# Substitutions in a nanobody directed at a HAD family phosphatase

The target was a HAD family phosphatase from Bacteroidota.

Target sequence: MYRELYRPHLALIQGLGGFLRQADQSGVLMAIGSAATNFNIDFVLDNLDIRSYFNAIVGAEDVIESKPDPEVFLKGAGLLGVEPESCVVFEDVPKGAEAALNAGMSAIIVTTTHMEEEFANYPNVLFFISDYTDPRLAELF

Starting nanobody, numbered sequentially rather than by an antibody scheme: EVQLVESGGGVVQPGGSLRLSCVASRITISGDTMAWYRQTPGNQRDWLATITSSGRPYYADSVKGRFTVSRDNAKNTVYLQMNSLRPEDTALYYCRDNIRGYWGQGTLVTVSS

The predicted pose of the binder on its target:
């Protein structure tokens, strides 16, 4: 089963609500893995009414090491009860893709502030999306 | 050709200990994050432990406190020390190079009375 880990700022990206609904209906377990505090994560998830989609939250208080250390993603997979090799991480920064690689996970990159070329050294990157309406996401289910 | 070769498996009684080794050839693993998995017939591989290039370990809850992952970069080797073994630990044990995507051939551990 796949996991999806988001930073809170990604919650404003087009198509997220529909994607989360389809993933939930398909039985996909989802978690948040973020450098933000748990209070800030909760605030965003509650304001966007998407908290119920996430089976685990790993925020700044839950880890000792920051990305590119794999701790945040390994903890997320552990809380979901799933294997790292079956996980896909959604990230928008190079250190996040590297953390996923160190965790033994694939990554899909949301191109918000970083160019695709900045991810060239991360073989675990499957593809790049500009938002969650990308039709390739349907292949995850 | 690149190989990860596990060794140290065998038959052990419940409560016993084993030390698994994973030796890499044709690549240097000192810069790579390495992991241990196990598999029983008909099931997906279960993740057990990860060790970063700097030696920082992470464990699945099922083995935390009983298993210890370590590395010796001079010997191009990763270890899994397994203590307090239980019958449910019976499996084929694999090491993996997470960065390069290589898997070893596996070493069999049998825990039975």
């Amino acid at each position: 089963m796949y996991r999806e880990l988001y930073r809170p700022h990604l919650a404003l990206i087009q198509g997220l609500g529909g994607f989360l609904r389809q993933a939930d209906q398909s039985g996909v377990l989802m978690a948040i893995g973020s450098a933000a505090t748990n209070f800030n994560i909760d605030f965003v998830l509650d304001n966007l009414d998407i908290r119920s989609y996430f089976n685990a939250i790993v925020g700044a208080e839950d880890v000792i090491e920051s990305k590119p250390d794999p701790e945040v993603f390994l903890k997320g997979a552990g809380l979901l009860g799933v294997e790292p090799e079956s996980c896909v991480v959604f990230e928008d920064v190079p250190k996040g893709a590297e953390a996923a690689l160190n965790a033994g996970m694939s990554a899909i990159i949301v191109t918000t502030t970083h160019m695709e070329e900045e991810f060239a050294n991360y073989p675990n990157v499957l593809f790049f999306i500009s938002d969650y309406t990308d039709p390739r996401l349907a292949e995850l289910f | 050709e690149v190989q990860l070769v596990e060794s140290g498996g065998g038959v052990v009684q419940p409560g016993g200990s084993l030390r698994l080794s994973c030796v890499a050839s044709r690549i240097t693993i000192s810069g790579d994050t390495m992991a241990w998995y196990r598999q029983t017939p008909g099931n997906q591989r279960d993740w057990l432990a990860t060790i970063t290039s700097s030696g920082r370990p992470y464990y699945a809850d099922s083995v935390k406190g009983r298993f210890t992952v370590s590395r010796d970069n001079a010997k191009n080797t990763v270890y899994l020390q397994m203590n307090s073994l239980r019958p449910e630990d019976t499996a084929l044990y694999y090491c993996r190079d997470n960065i390069r995507g290589y898997w070893g051939q596996g070493t069999l551990v049998t825990v039975s009375s």

All structures and outcomes described here were computed predictions, not experimental measurements.

## p.Thr33Pro

The first variant carried p.Thr33Pro in CDR1, which was predicted to hurt binding. In the starting design, which served as the parent, Thr33 had hydrogen-bonded to target Asn102 and rested against it. The proline variant could not be placed reliably on the target. Proline has no hydroxyl and restricts the backbone, and either property may have contributed.

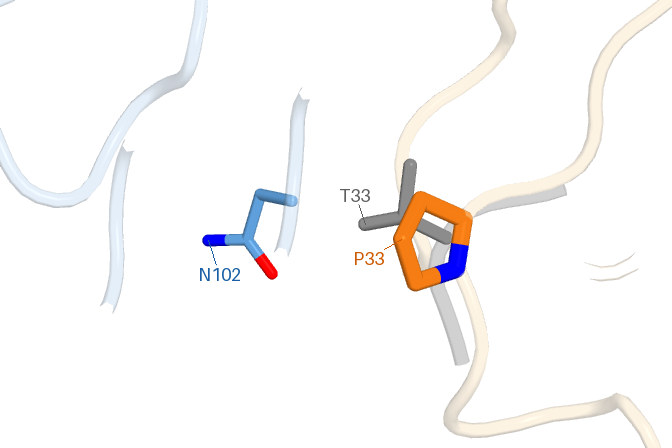
The p.Thr33Pro site and target Asn102, with the old side chain in gray, the new one in orange and the target in blue. Here and below, any dashes link polar atoms that lie close in one sampled model; the discussion ignores those that don't recur across predictions.

## p.Tyr58Lys

The predicted outcome of p.Tyr58Lys in CDR2 was a loss of target engagement. The parent's tyrosine had formed a hydrogen bond with target Asp69 and lain against Asp69, Glu71 and Leu74. With lysine, no dependable binding mode emerged. Although a positive charge might seem suited to these acidic neighbours, a flexible chain probably could not replace the broad surface of the ring.

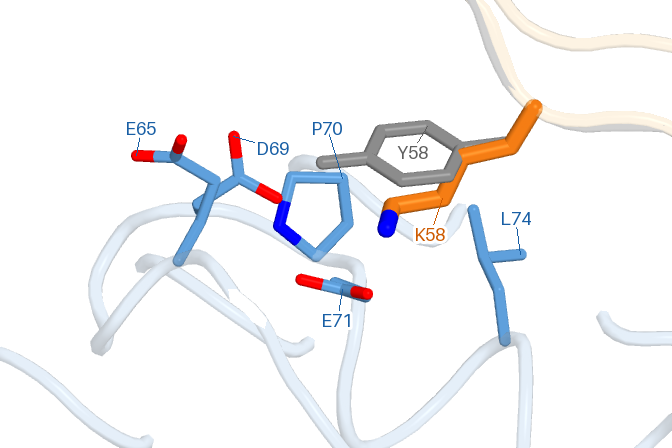
The p.Tyr58Lys variant laid onto the parent's pose, with target Glu65, Asp69, Pro70, Glu71 and Leu74.

## p.Arg56Lys

Introducing p.Arg56Lys in CDR2 produced a decline in predicted binding. Arg56 had formed salt bridges with Glu65 and Asp69 in a target loop, while also leaning on Glu65. Lysine preserved the charge, yet the variant's position on the target was uncertain. This suggested a need for arginine's longer reach or its flat guanidinium group, which can span neighbouring carboxylates.

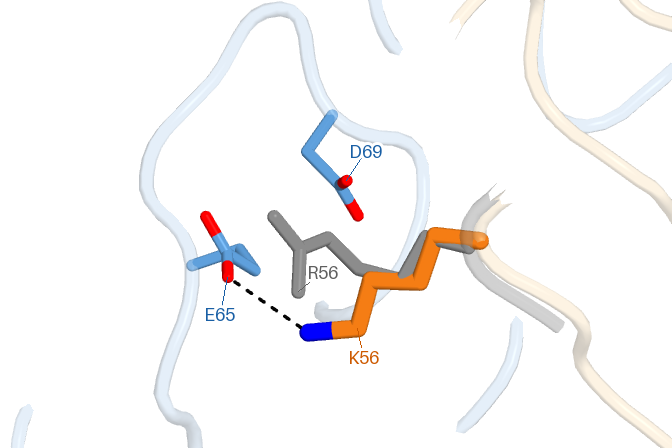
The p.Arg56Lys site beside target Glu65 and Asp69.

## p.Arg96His

According to the model, p.Arg96His in CDR3 left the interface about as strong as before. Arg96 had only grazed target Gly104, and histidine made no persistent contact, so there was apparently little to lose or gain. The substitution was not carried forward.

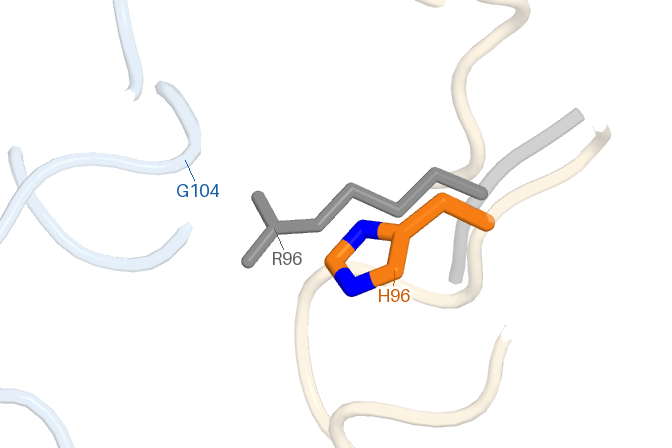
The p.Arg96His site with target Gly104.

## p.Ile99Leu

Further along CDR3, p.Ile99Leu was predicted to impair binding. Ile99 had sat against the helical target residues Leu101 and Asn102, whereas the leucine variant yielded no trustworthy complex. The side chains are equal in size and both hydrophobic, so the shifted branch point may have mattered, although the contacts did not establish a cause.

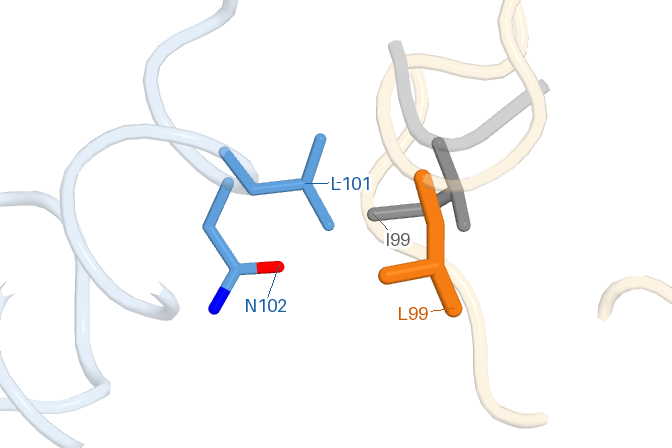
The p.Ile99Leu site with target Leu101 and Asn102.

## p.Arg96Glu

For p.Arg96Glu in CDR3, the computed outcome was poorer engagement. The parent's arginine had made only glancing contact with target Gly104, yet the variant had no well-defined placement. Since histidine had been tolerated, removal of arginine seemed a less likely cause than the addition of negative charge near an acidic target surface.

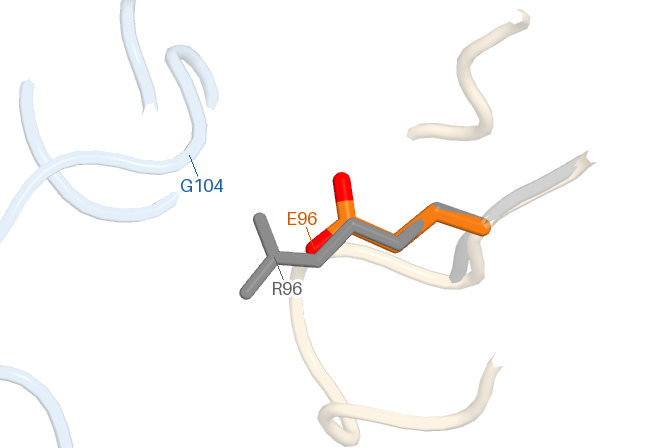
The p.Arg96Glu variant superposed on the parent's pose, with target Gly104.

## p.Arg56Glu

Reversing a CDR2 charge with p.Arg56Glu brought a decline in expected binding. A carboxylate replaced the group that had paired with target Glu65 and Asp69, and the model no longer positioned the nanobody with confidence. Repulsion plausibly compounded the loss of arginine's salt bridges.

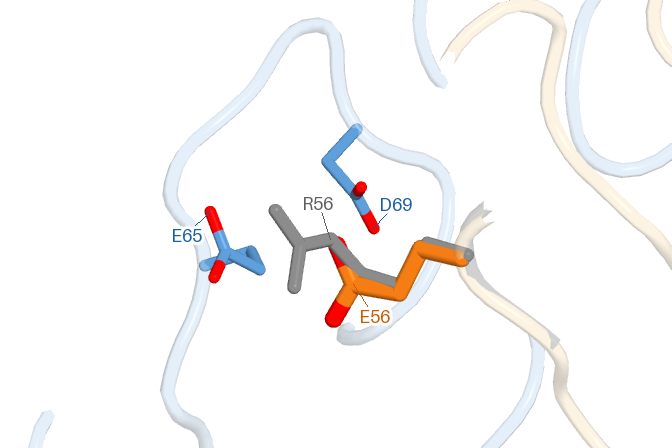
The p.Arg56Glu variant laid onto the parent's pose, with target Glu65 and Asp69.

## p.Arg56Tyr

The model indicated that p.Arg56Tyr weakened the interface. Tyrosine offers bulk and a hydrogen-bond donor, but it could not reproduce the ionic pairing with target Glu65 and Asp69, and no reliable arrangement was found. Taken with lysine and glutamate, it suggested that this CDR2 position depended on arginine's combination of charge and shape.

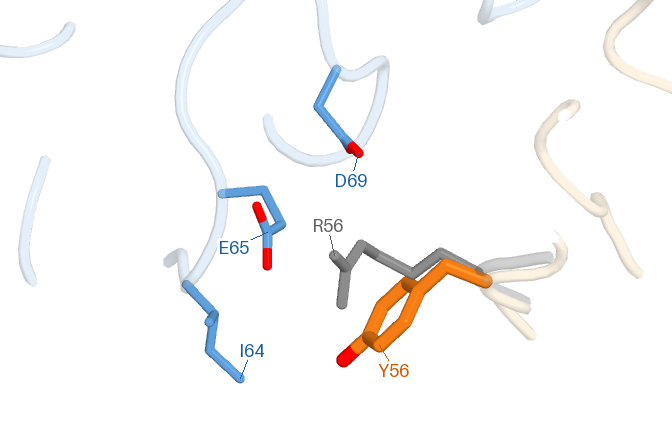
The p.Arg56Tyr site with target Ile64, Glu65 and Asp69.

## p.Tyr58Pro

Also in CDR2, p.Tyr58Pro was predicted to harm binding. Proline removed both the hydroxyl available to target Asp69 and the ring that had covered Glu71 and Leu74, and the binding mode became uncertain. Its constraint on the backbone may have imposed a further cost. The starting design remained the parent.

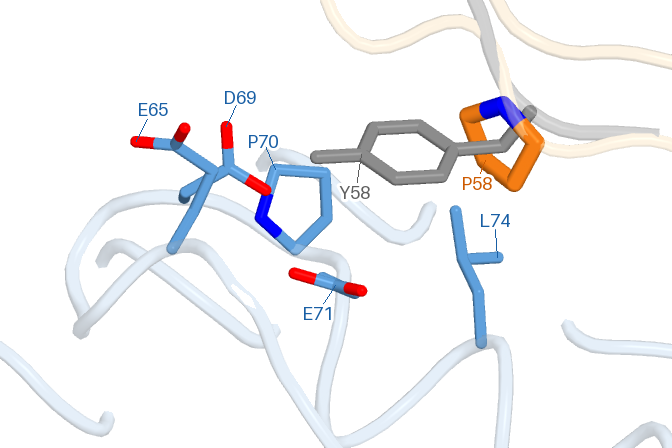
The p.Tyr58Pro variant overlaid on the parent's pose, with target Glu65, Asp69, Pro70, Glu71 and Leu74.

## p.Ile99Arg

The predicted outcome of p.Ile99Arg in CDR3 was a large improvement in engagement. Isoleucine had contacted target Leu101 and Asn102, whereas arginine rested against Leu101 alone, so these contacts did not explain the gain. One interpretation was that arginine's aliphatic stem preserved the packing while its charged tip better suited the solvent and the acidic target. This variant became the parent.

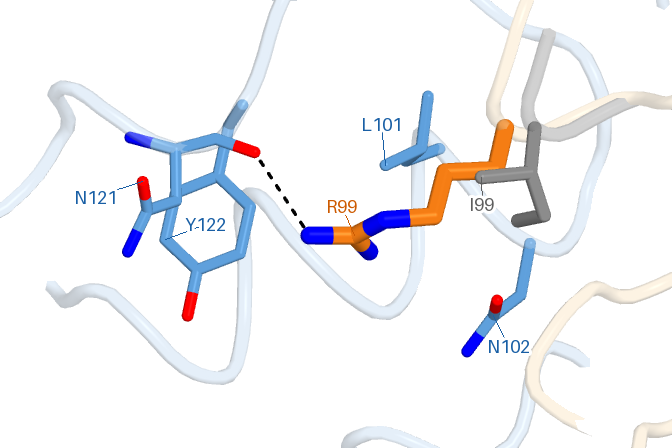
The p.Ile99Arg site with target Leu101, Asn102, Asn121 and Tyr122.

## p.Thr33Ser

Adding p.Thr33Ser in CDR1 gave an improvement in predicted binding. Like threonine, serine lay against target Asn102, but its hydrogen bond went to that residue's backbone. Elsewhere, nanobody Tyr37 and Arg96 gained hydrogen bonds to the backbones of target Glu85 and Gly104, respectively. Removing a methyl group while keeping the hydroxyl may have let the nanobody settle more closely. The variant, p.Thr33Ser/p.Ile99Arg, became the parent.

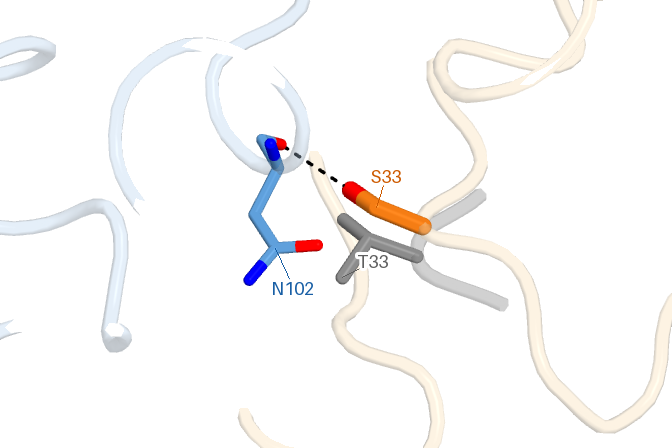
The p.Thr33Ser site beside target Asn102.

## p.Thr52Gly

In the model, p.Thr52Gly in CDR2 greatly weakened the interface. Thr52 had packed against Pro70 in a target helix, whereas glycine maintained no contact with the target. The loss of this small packing surface, perhaps together with greater loop flexibility, offered a plausible explanation. Threonine was retained.

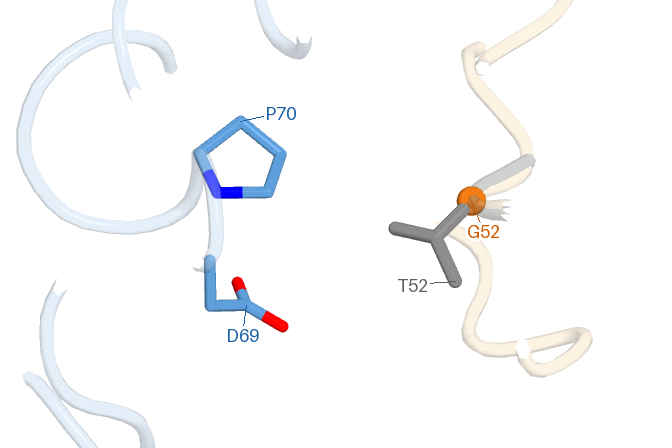
The p.Thr52Gly site with target Asp69 and Pro70.

## p.Tyr58Ala

The CDR2 truncation p.Tyr58Ala was predicted to hurt binding severely. In this parent, Tyr58 had hydrogen-bonded to target Asp69 and extended across Asp69, Pro70, Glu71 and Leu74. The alanine variant could not be positioned reliably. Because alanine adds neither charge nor proline's backbone restriction, the result pointed to the tyrosine side chain itself as important.

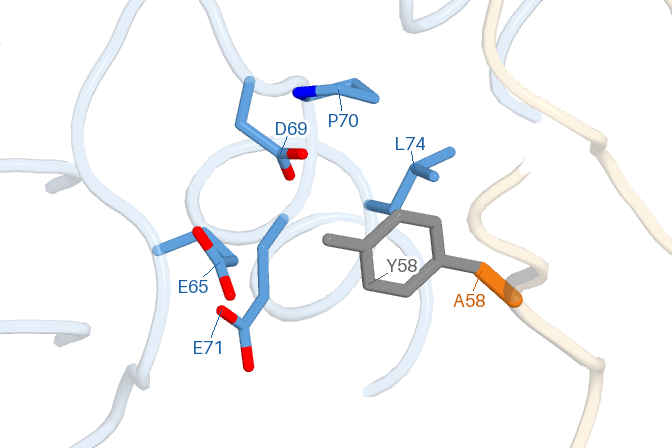
The p.Tyr58Ala variant laid onto the parent's pose, with target Glu65, Asp69, Pro70, Glu71 and Leu74.

## p.Tyr58Lys revisited

On the parent carrying Ser33 and Arg99, the computed outcome of p.Tyr58Lys was a large loss of engagement. Tyrosine's contacts with target Asp69, Pro70, Glu71 and Leu74 gave way to an uncertain binding mode. The gains in the other loops had apparently not made the aromatic side chain dispensable.

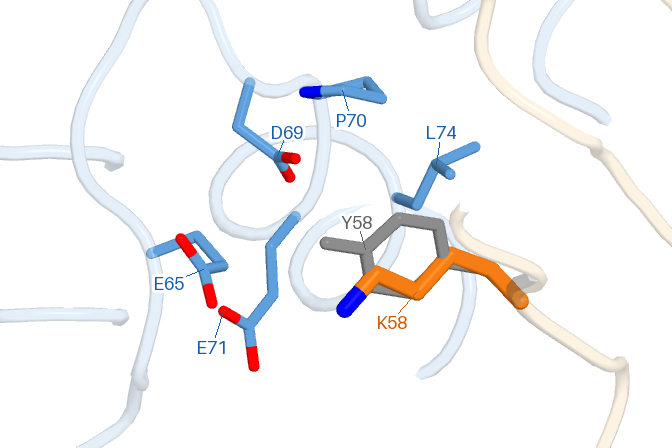
The p.Tyr58Lys variant superposed on the parent's pose, with target Glu65, Asp69, Pro70, Glu71 and Leu74.

## p.Arg96His revisited

Introducing p.Arg96His into the same parent gave no appreciable shift in predicted binding. Here Arg96 had lain against target Gly104 and hydrogen-bonded to its backbone. Histidine held no lasting contact, and the bond from nanobody Tyr37 to the backbone of target Glu85 also disappeared. These interactions therefore seemed to contribute little, which cautioned against crediting them with the earlier gain from Ser33. The parent was kept.

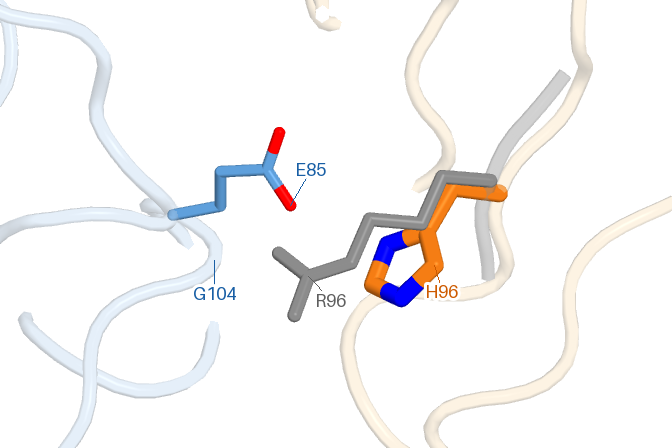
The p.Arg96His site with target Glu85 and Gly104.

## p.Ser33Gly

The model indicated that p.Ser33Gly in CDR1 weakened the interface markedly. Serine had touched target Asn102 and bonded to its backbone, and glycine sustained neither interaction. The benefit of serine over threonine was thus unlikely to reflect size alone. Together with the proline result, this suggested a preference for a hydroxyl on a compact side chain.

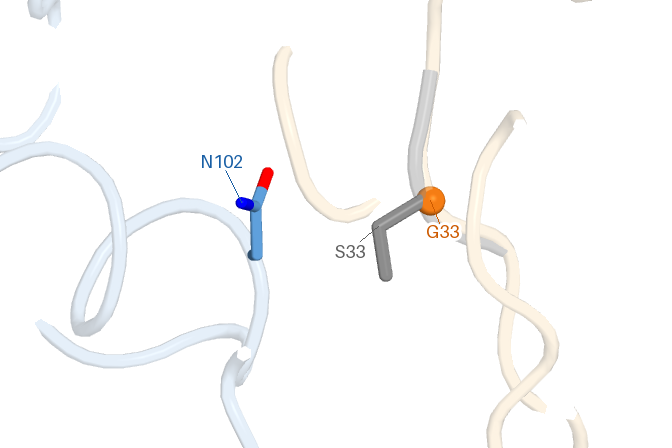
The p.Ser33Gly site beside target Asn102.

## p.Asn98Ser

In CDR3, p.Asn98Ser was predicted to impair binding greatly. Asn98 had hydrogen-bonded to the backbone of target Asn102 and rested on Gly104, whereas serine merely brushed Leu101 and Gly104. Nanobody Tyr37 also lost its bond to the backbone of target Glu85. Although still polar, serine was probably too short to reach asparagine's hydrogen-bonding partner.

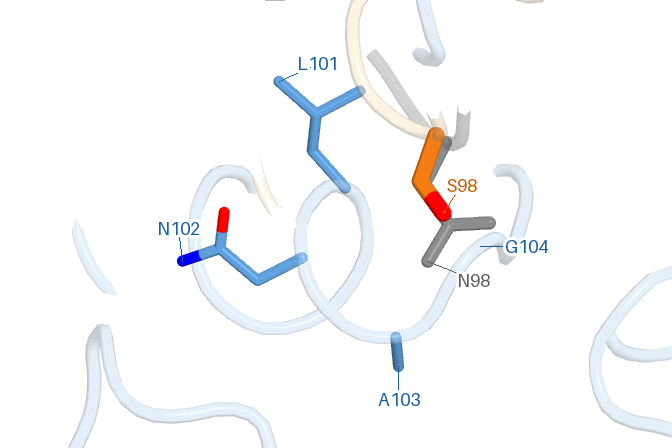
The p.Asn98Ser site with target Leu101, Asn102, Ala103 and Gly104.

## p.Arg96Tyr

The modelled outcome of p.Arg96Tyr in CDR3 was a loss of engagement. Tyrosine made no stable contact in place of arginine's with target Gly104. In the nanobody framework, Tyr37 lost its hydrogen bond to the backbone of target Glu85, and Arg45 lost its salt bridge to the same residue. That salt bridge had survived the tolerated histidine substitution, so the bulkier ring may have acted by disturbing the framework's fit. The substitution was not retained.

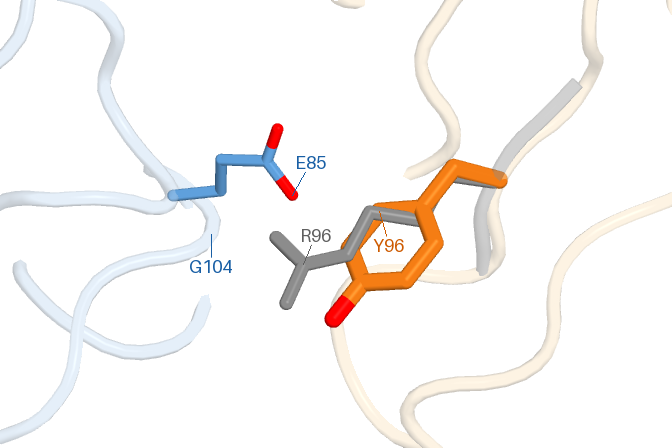
The p.Arg96Tyr site with target Glu85 and Gly104.

## The resulting design and the target's preferences

The best design overall was p.Thr33Ser/p.Ile99Arg. It was predicted to bind far better than the starting nanobody, although confidence in its modelled interface was moderate.

Final sequence: EVQLVESGGGVVQPGGSLRLSCVASRITISGDSMAWYRQTPGNQRDWLATITSSGRPYYADSVKGRFTVSRDNAKNTVYLQMNSLRPEDTALYYCRDNRRGYWGQGTLVTVSS

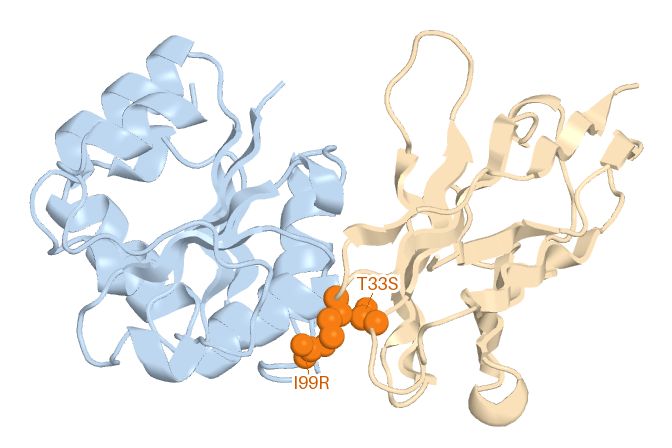
The whole final complex, with the target in pale blue, the nanobody in pale orange and the p.Thr33Ser/p.Ile99Arg side chains as orange spheres.

Against the target surface running from Glu65 to Leu74, the predictions favoured the original CDR2 side chains: Arg56 to pair with target Glu65 and Asp69, Tyr58 to bond with Asp69 and cover the adjoining helix, and Thr52 to meet Pro70.

Around target Leu101 to Gly104, they favoured polar side chains of suitable length, with nanobody Ser33 and Asn98 reaching the backbone of target Asn102. At position 99, arginine was preferred to isoleucine or leucine. In the final model it lay against target Leu101 and also hydrogen-bonded to the backbone of Asn121, a possible source of its advantage. Position 96 accepted arginine or histidine.

The framework completed the modelled interface. Trp47 contacted target Leu74, Glu83 and Pro84, while Tyr37, Arg45 and Trp103 gathered around target Glu85. None was substituted, so their importance remained untested, as did the cost of nanobody Asp46 lying near the like-charged target Glu83.

The predictions argued against glycine at nanobody positions 33 and 52, proline at 33, glutamate or tyrosine at 96, shortening Asn98 to serine, and every replacement tried for Arg56 and Tyr58. Overall, they favoured a binder that met this acidic surface with well-placed arginines, aromatic packing and hydrogen bonds to the target backbone, rather than with positive charge alone.